Side-chain replacements in a nanobody against the SgrAlc control protein

The target is the SgrAlc control protein from Pseudomonadota: MGPTSNFGPVIRSLRQRQRWSQERLAELANLNRTYVGEIERGDVVPSLLTAHKLAVALQTPLSVLIARCEHRATACGSGKPAGN

The starting nanobody, numbered sequentially along its chain, is: QVQLVESGGGSVQAGGSLRLSCAASGRTSSIYTMAWFRQAPGKERENVAVIVLDLNRTYYAESVKGRFTISRDNAKNTVYLQMNSLKPEDTAVYYCAATNDEYATLYRPSSYQYWGQGTQVTVSS

A model of the two together, with the target as the first chain:
Amino acid sequence: MGPTSNFGPVIRSLRQRQRWSQERLAELANLNRTYVGEIERGDVVPSLLTAHKLAVALQTPLSVLIARCEHRATACGSGKPAGN
Amino acid sequence: QVQLVESGGGSVQAGGSLRLSCAASGRTSSIYTMAWFRQAPGKERENVAVIVLDLNRTYYAESVKGRFTISRDNAKNTVYLQMNSLKPEDTAVYYCAATNDEYATLYRPSSYQYWGQGTQVTVSS
């Protein structure tokens, strides 16, 4: 799973910084609570519309979330995280 | 240990322009994102503009699109907000904010760890 497998962990990271439950994020994104959990775990690949709903709820542009997914995919293979 | 200092606020008539500056000092190499927020009396602090430094991308509140521009100095530690076509509803205290968290939500004040003291902008009709 390339960059799309990183989407769930990225969403989880932003949600956790807000100290939101998955239920709270689902409420804000107008999504089913179980579905948010499946997305965060990588059990499902969300549609573009669903990804956009999550970005809006997290008050972060979807393009930034995707860029973070792409950068995260390369960090595991070579070492240092950005922002030291 | 990042310190932010805003400057450039003041009073101007509607239709005028101002340029705000935010100078960052301290451990600035770890900053991912800087933003401008504003707070009018009796209102919540709201995002005005964001610059995501590592992606070199800018984002704006809908109310200021086309009128405000966020930018950075080539020397890196200063961010500007150019405010054109100012309206009375732009009257507020403007705050510079920064975060070293790659996964900060961009438009929420709670996502930013470092804040300036604020600079007053007053737009008279």

All structures and changes in binding described here are computed predictions, not measurements.

What does L55->Q in the binder's CDR2 do to the starting design, our first baseline? It is predicted to weaken binding greatly. L55 rests against the target's helical V64, A67 and R68. The variant cannot be placed reliably, but a polar amide probably suits this largely nonpolar patch poorly.

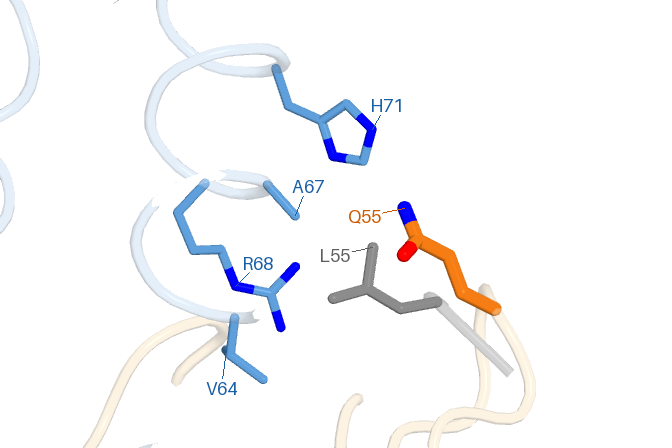
L55->Q laid onto the baseline's pose near target V64, A67 and R68, with the old side chain gray, the new one orange and target residues blue. Here and below, any dashes link polar atoms that lie close in one sampled model; the discussion ignores those that don't recur across predictions.

How does A104->F + R108->H fare in CDR3? It underperforms badly in silico and yields no dependable pose. A104 only grazes target L14 and T60, while R108 hydrogen-bonds to target Q18 and lies against Q59. Phenylalanine may be too bulky or histidine too short; their effects cannot be separated.

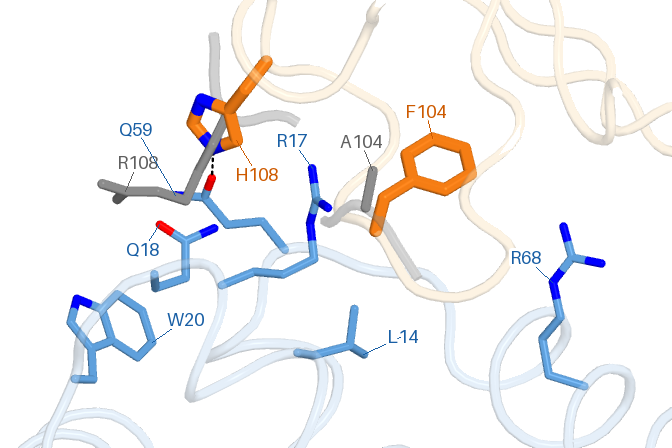
A104->F + R108->H near target L14, Q18 and Q59.

What if Y59->W swaps one aromatic residue for another in CDR2? The design is less likely to bind, by the model. Y59 covers target P61 and V64 and hydrogen-bonds to S63. Tryptophan's placement is uncertain, but its larger ring and missing hydroxyl could upset that pairing.

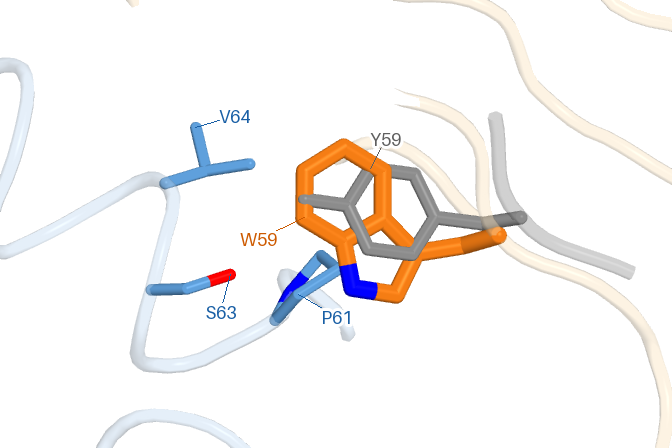
Y59->W beside target P61, S63 and V64.

Does adding charges with S29->R + T105->E matter? The predicted effect is about neutral, and the baseline stays. CDR1 position 29 makes no lasting target contact either way. In CDR3, glutamate keeps threonine's packing against target Q18 and L58 but loses L14, and neither it nor binder R108 now hydrogen-bonds to Q18. The contacts do not explain why this costs so little.

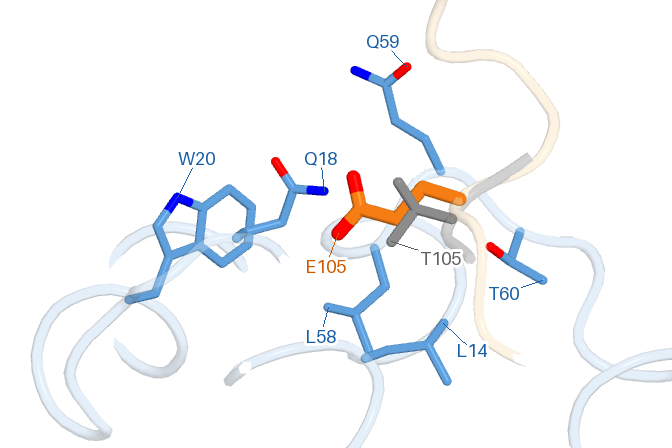
T105->E among target L14, Q18 and L58.

What follows from L106->N + S110->N in CDR3? The pair is expected to reduce affinity sharply, and no reliable complex emerges. L106 nestles against target T60, P61 and V64 while its backbone hydrogen-bonds to Q59 and T60. Binder S110 merely brushes target Q18, so losing the hydrophobic leucine is the likelier cause, though unproven.

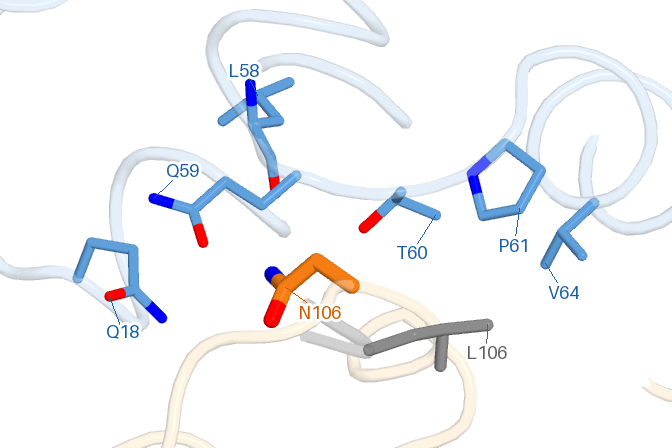
L106->N laid onto the baseline's pose near target Q59, T60, P61 and V64.

And Y32->N in CDR1? Predicted binding is essentially unchanged, so the replacement is not kept. Tyrosine hardly reaches target R68, whereas asparagine hydrogen-bonds to it. A new bond may gain little when it displaces bonds to water.

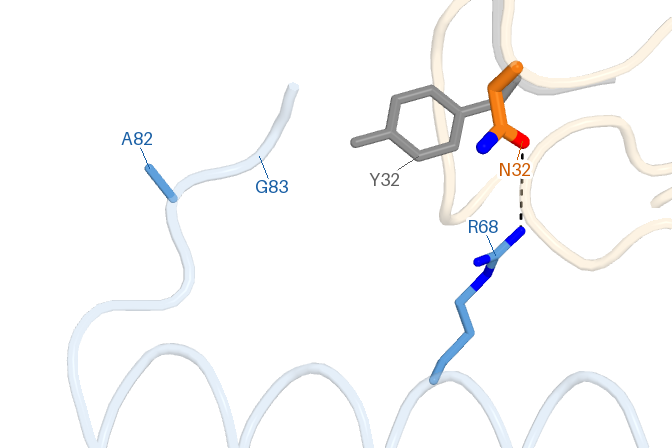
Y32->N near target R68.

How does Y32->F + Y59->W compare with the baseline? The predicted effect is strongly negative, with no trustworthy pose. The binder again gives up the tyrosine that fits target P61, S63 and V64. Since Y59->W alone costs less, F32 seems to add harm here, which Y32's faint contact with target R68 does not explain.

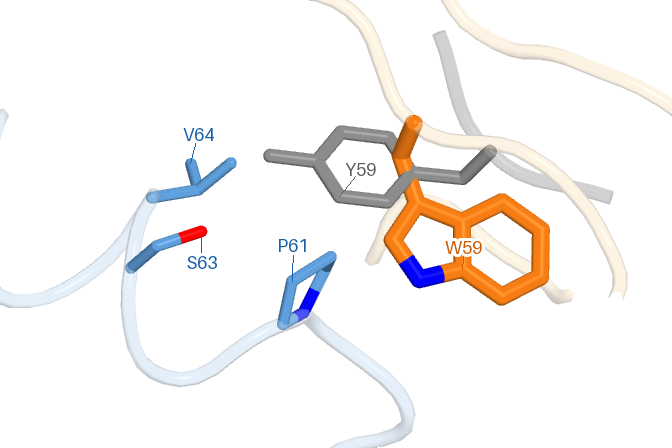
Y59->W in the paired variant, with target P61, S63 and V64.

What happens when D101->Q neutralizes a CDR3 charge? It is predicted to weaken binding. D101 lies against target R17 and forms a salt bridge with it. The new geometry is unresolved, but an uncharged amide cannot supply that attraction, which probably accounts for the drop.

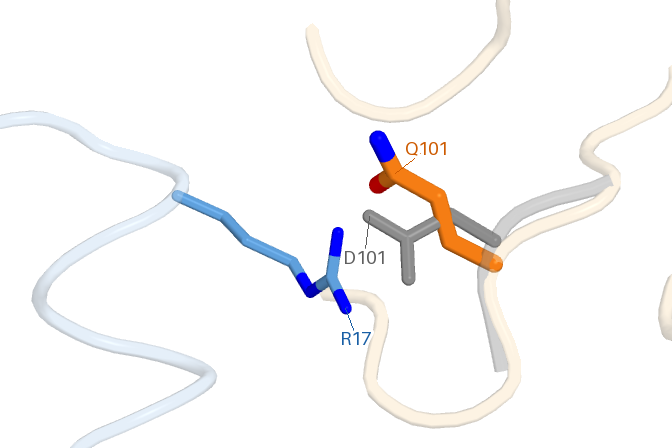
D101->Q beside target R17.

What does an aromatic ring bring in L106->Y? By the model, this design is far less likely to bind, and it finds no convincing pose. Leucine fits against target T60, P61 and V64. A longer, rigid tyrosine may crowd that spot and disturb the backbone bonds to target Q59 and T60.

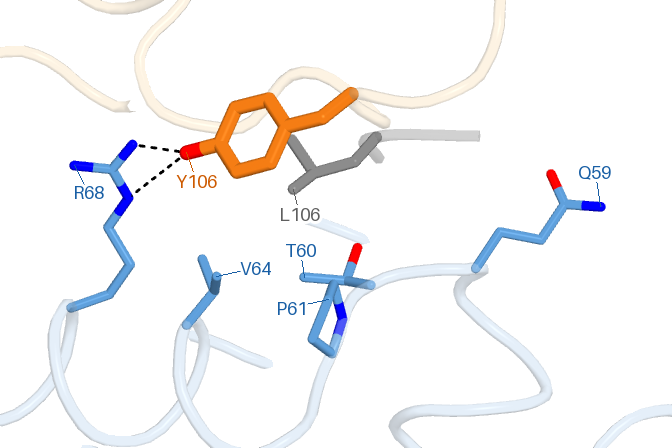
L106->Y near target Q59, T60, P61 and V64.

Where does Y32->L + T105->L lead? It outperforms the baseline in silico and takes its place. L32 has no persistent target contact. L105 keeps threonine's packing against target L14, Q18 and L58 without the hydrogen bond to Q18, and binder Y107 gains contact with target T60. Better hydrophobic packing is plausible, but neither replacement is tested alone.

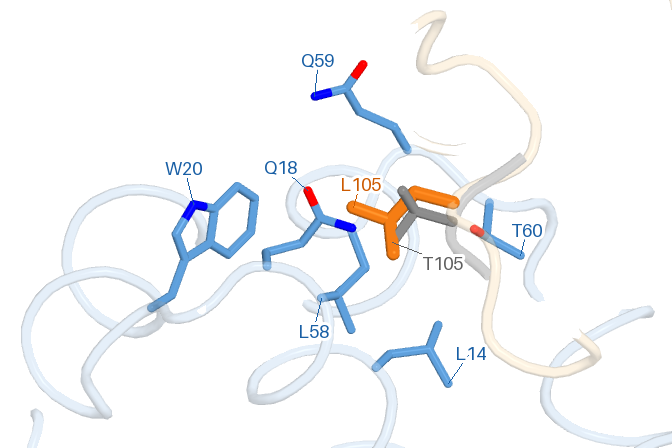
T105->L among target L14, Q18, W20 and L58.

With those leucines in place, what does R57->M + Y103->F do? It is expected to enhance affinity and becomes the baseline. In CDR2, methionine packs against target S63, where arginine bonded to the backbone. In CDR3, phenylalanine gives up tyrosine's hydrogen bond to target R72 but adds V10 to its contacts with S13, L14 and R17. Binder L55 also regains contact with target R68. Trading polar bonds for packing may help, though the credit belongs to the pair.

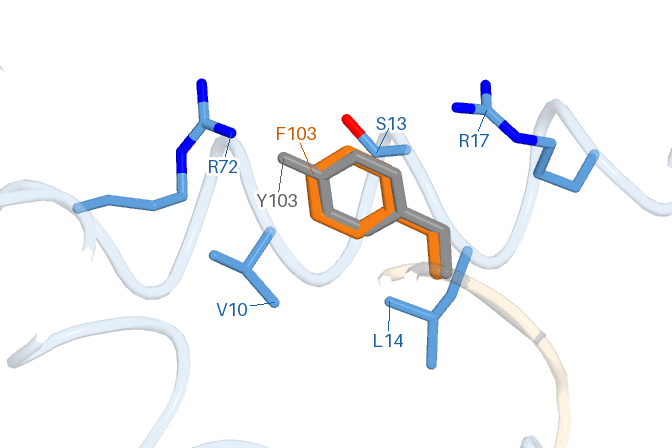
Y103->F with target V10, S13, L14, R17 and R72.

Does enlarging a CDR3 ring with Y107->W change anything? The predicted effect is negative. Tryptophan retains the backbone bond to target Q59 and the packing against Q59 and P61, but loses T60, while binder S111 loses its hydrogen bond to target Q18. The wider ring may shift the binder's loop.

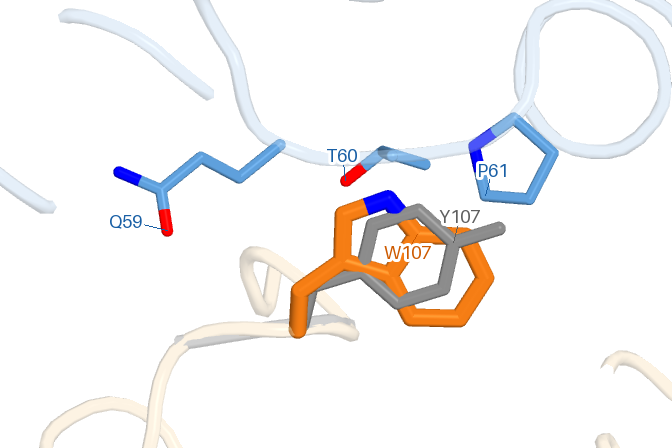
Y107->W against target Q59, T60 and P61.

What about L106->P? It is predicted to weaken binding severely, leaving the pose uncertain. Leucine's backbone bonds to target Q59 and T60. Proline has no amide hydrogen to donate and restricts the backbone's shape, so it may disrupt this pairing along with the packing against target P61 and V64.

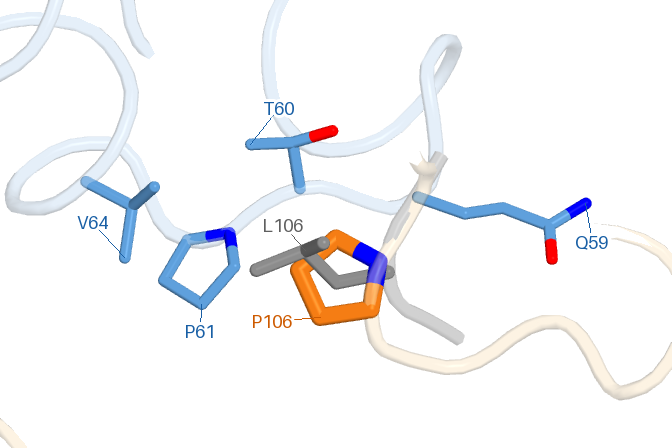
L106->P near target Q59, T60, P61 and V64.

How does the design respond to Y59->L + D101->G? It underperforms by a wide margin in silico. L59 still touches target P61 and V64 but cannot hydrogen-bond to S63, and G101 forfeits the salt bridge to target R17. Binder F103, L106 and Y107 each lose some packing. New contacts from binder M57 to target V64 and binder E102 to target R68 apparently cannot compensate.

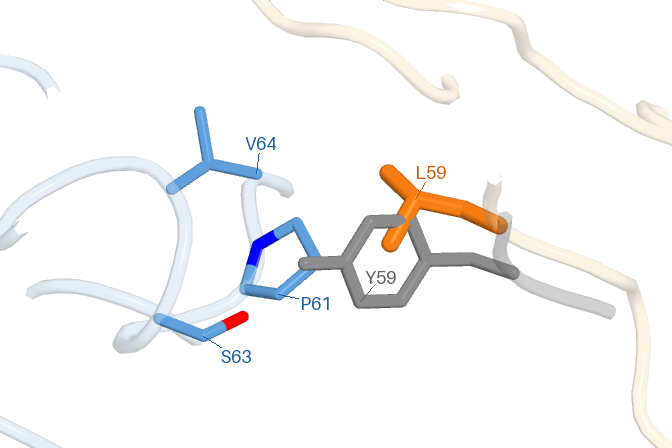
Y59->L beside target P61, S63 and V64.

What comes of a small polar side chain in L105->S? It is predicted to strengthen binding and is carried forward. Leucine packs against target L14, Q18, W20 and L58; serine instead hydrogen-bonds to Q18 and the backbone of L58. Binder E102 gains a backbone bond to target R68 and binder R108 settles against target Q18, although binder L106 loses its packing with target T60 and binder S111 its bond to Q18. Since leucine also did well, polarity alone is no explanation; serine's small size may allow a closer fit.

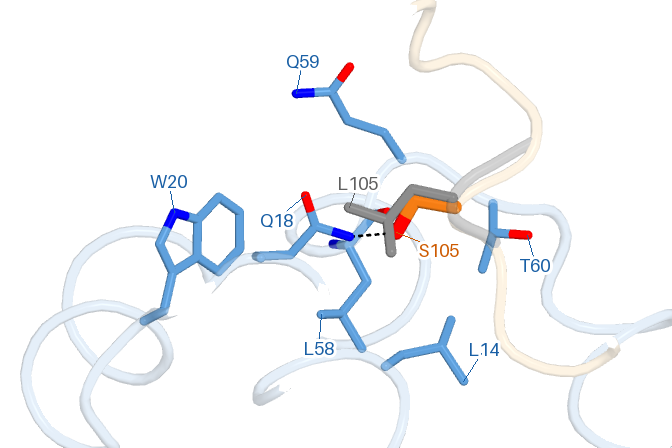
L105->S among target L14, Q18, W20 and L58.

On this baseline, what is the effect of L55->Y + R108->Y? The pair is expected to reduce affinity greatly. Y55 keeps leucine's contacts with target A67 and R68 and adds a hydrogen bond to R68. Y108 reaches target W20 but loses arginine's bond to Q18, and binder L106 loses its backbone bond to target T60. The rings may gain contacts at the expense of CDR3's seating.

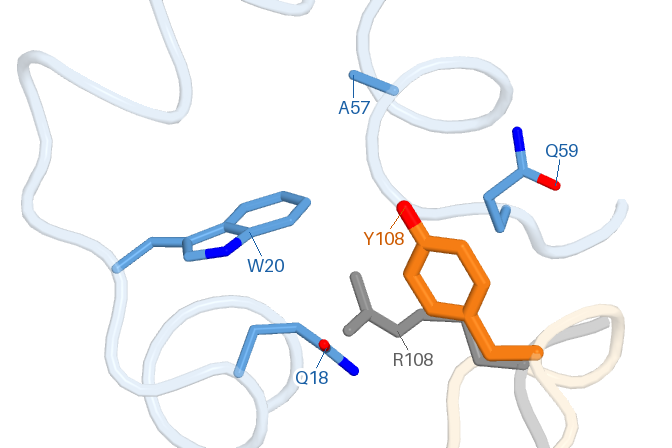
R108->Y near target Q18, W20 and Q59.

How does a positive charge fare in L106->R? The model makes this design much less likely to bind and cannot settle on a pose. Leucine covers the nonpolar target residues P61 and V64, which probably offer a long, charged side chain little in return for shedding water.

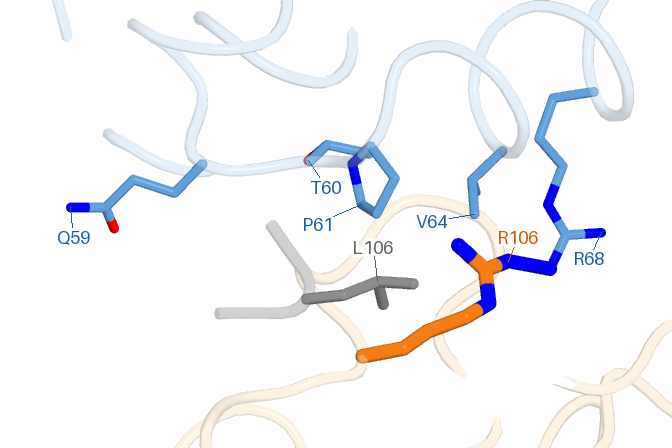
L106->R near target P61, V64 and R68.

What if L32->D + D54->W moves an acid from CDR2 to CDR1? The predicted effect is heavily negative. D32 forms a salt bridge with target R68, which leucine only skimmed, while W54 trades aspartate's bridge for packing against it. Binder L55 loses contact with R68, and binder L106 its backbone bond to target T60. The bridge's location may matter, or tryptophan may be too large.

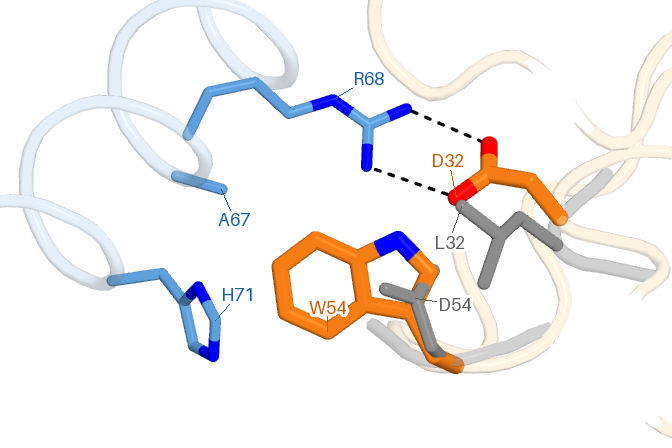
L32->D + D54->W around target A67, R68 and H71.

What does an aliphatic side chain do in Y107->L? It underperforms in silico and is dropped. Leucine preserves the backbone bond to target Q59 and the packing against Q59 and P61 but, like tryptophan, misses T60. Binder Y59 also loses target S63 and V64, although binder M57 picks up V64. Tyrosine's shape seems to suit this loop better than either alternative.

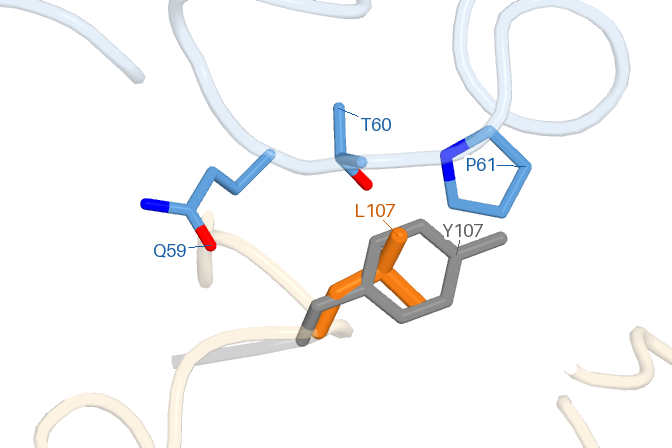
Y107->L against target Q59, T60 and P61.

The best design overall carries Y32->L + R57->M + Y103->F + T105->S. It has a confidently modelled interface and is far more likely to bind than the start, by the model. Its sequence is: QVQLVESGGGSVQAGGSLRLSCAASGRTSSILTMAWFRQAPGKERENVAVIVLDLNMTYYAESVKGRFTISRDNAKNTVYLQMNSLKPEDTAVYYCAATNDEFASLYRPSSYQYWGQGTQVTVSS

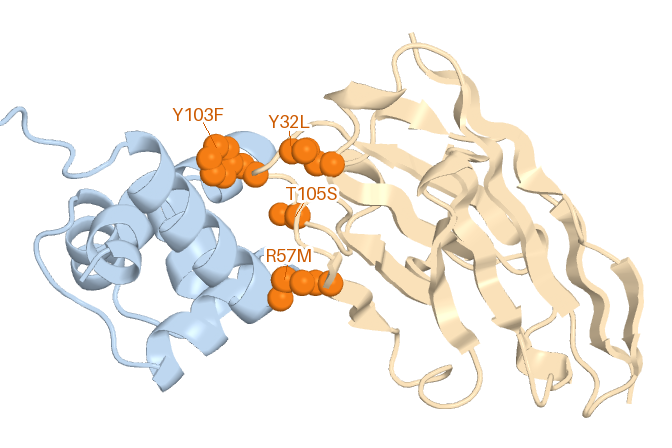
The whole final complex, with the target pale blue, the binder pale orange and side chains that differ from the start as orange spheres.

The predictions favor a binder whose CDR3 backbone pairs with the target's loop at Q59 and T60, with binder L106 and Y107 packed alongside. Leucine at 106 is strongly preferred to tyrosine, proline or arginine, and tyrosine at 107 to tryptophan or leucine. In CDR2, they favor hydrophobic L55 against the target's helix and Y59, which offers both a ring and a hydroxyl. Serine at binder position 105 does best, bonding to target Q18 and L58, and the nonpolar M57 and F103 are favored together.

They also favor an acid at binder position 101 facing target R17. Paired replacements suggest keeping binder D54 opposite target R68 and binder R108 beside target Q18. By the model, the things to avoid are neutralizing those acids, making binder positions 55 or 106 polar, and adding bulky rings where the existing side chains already fit.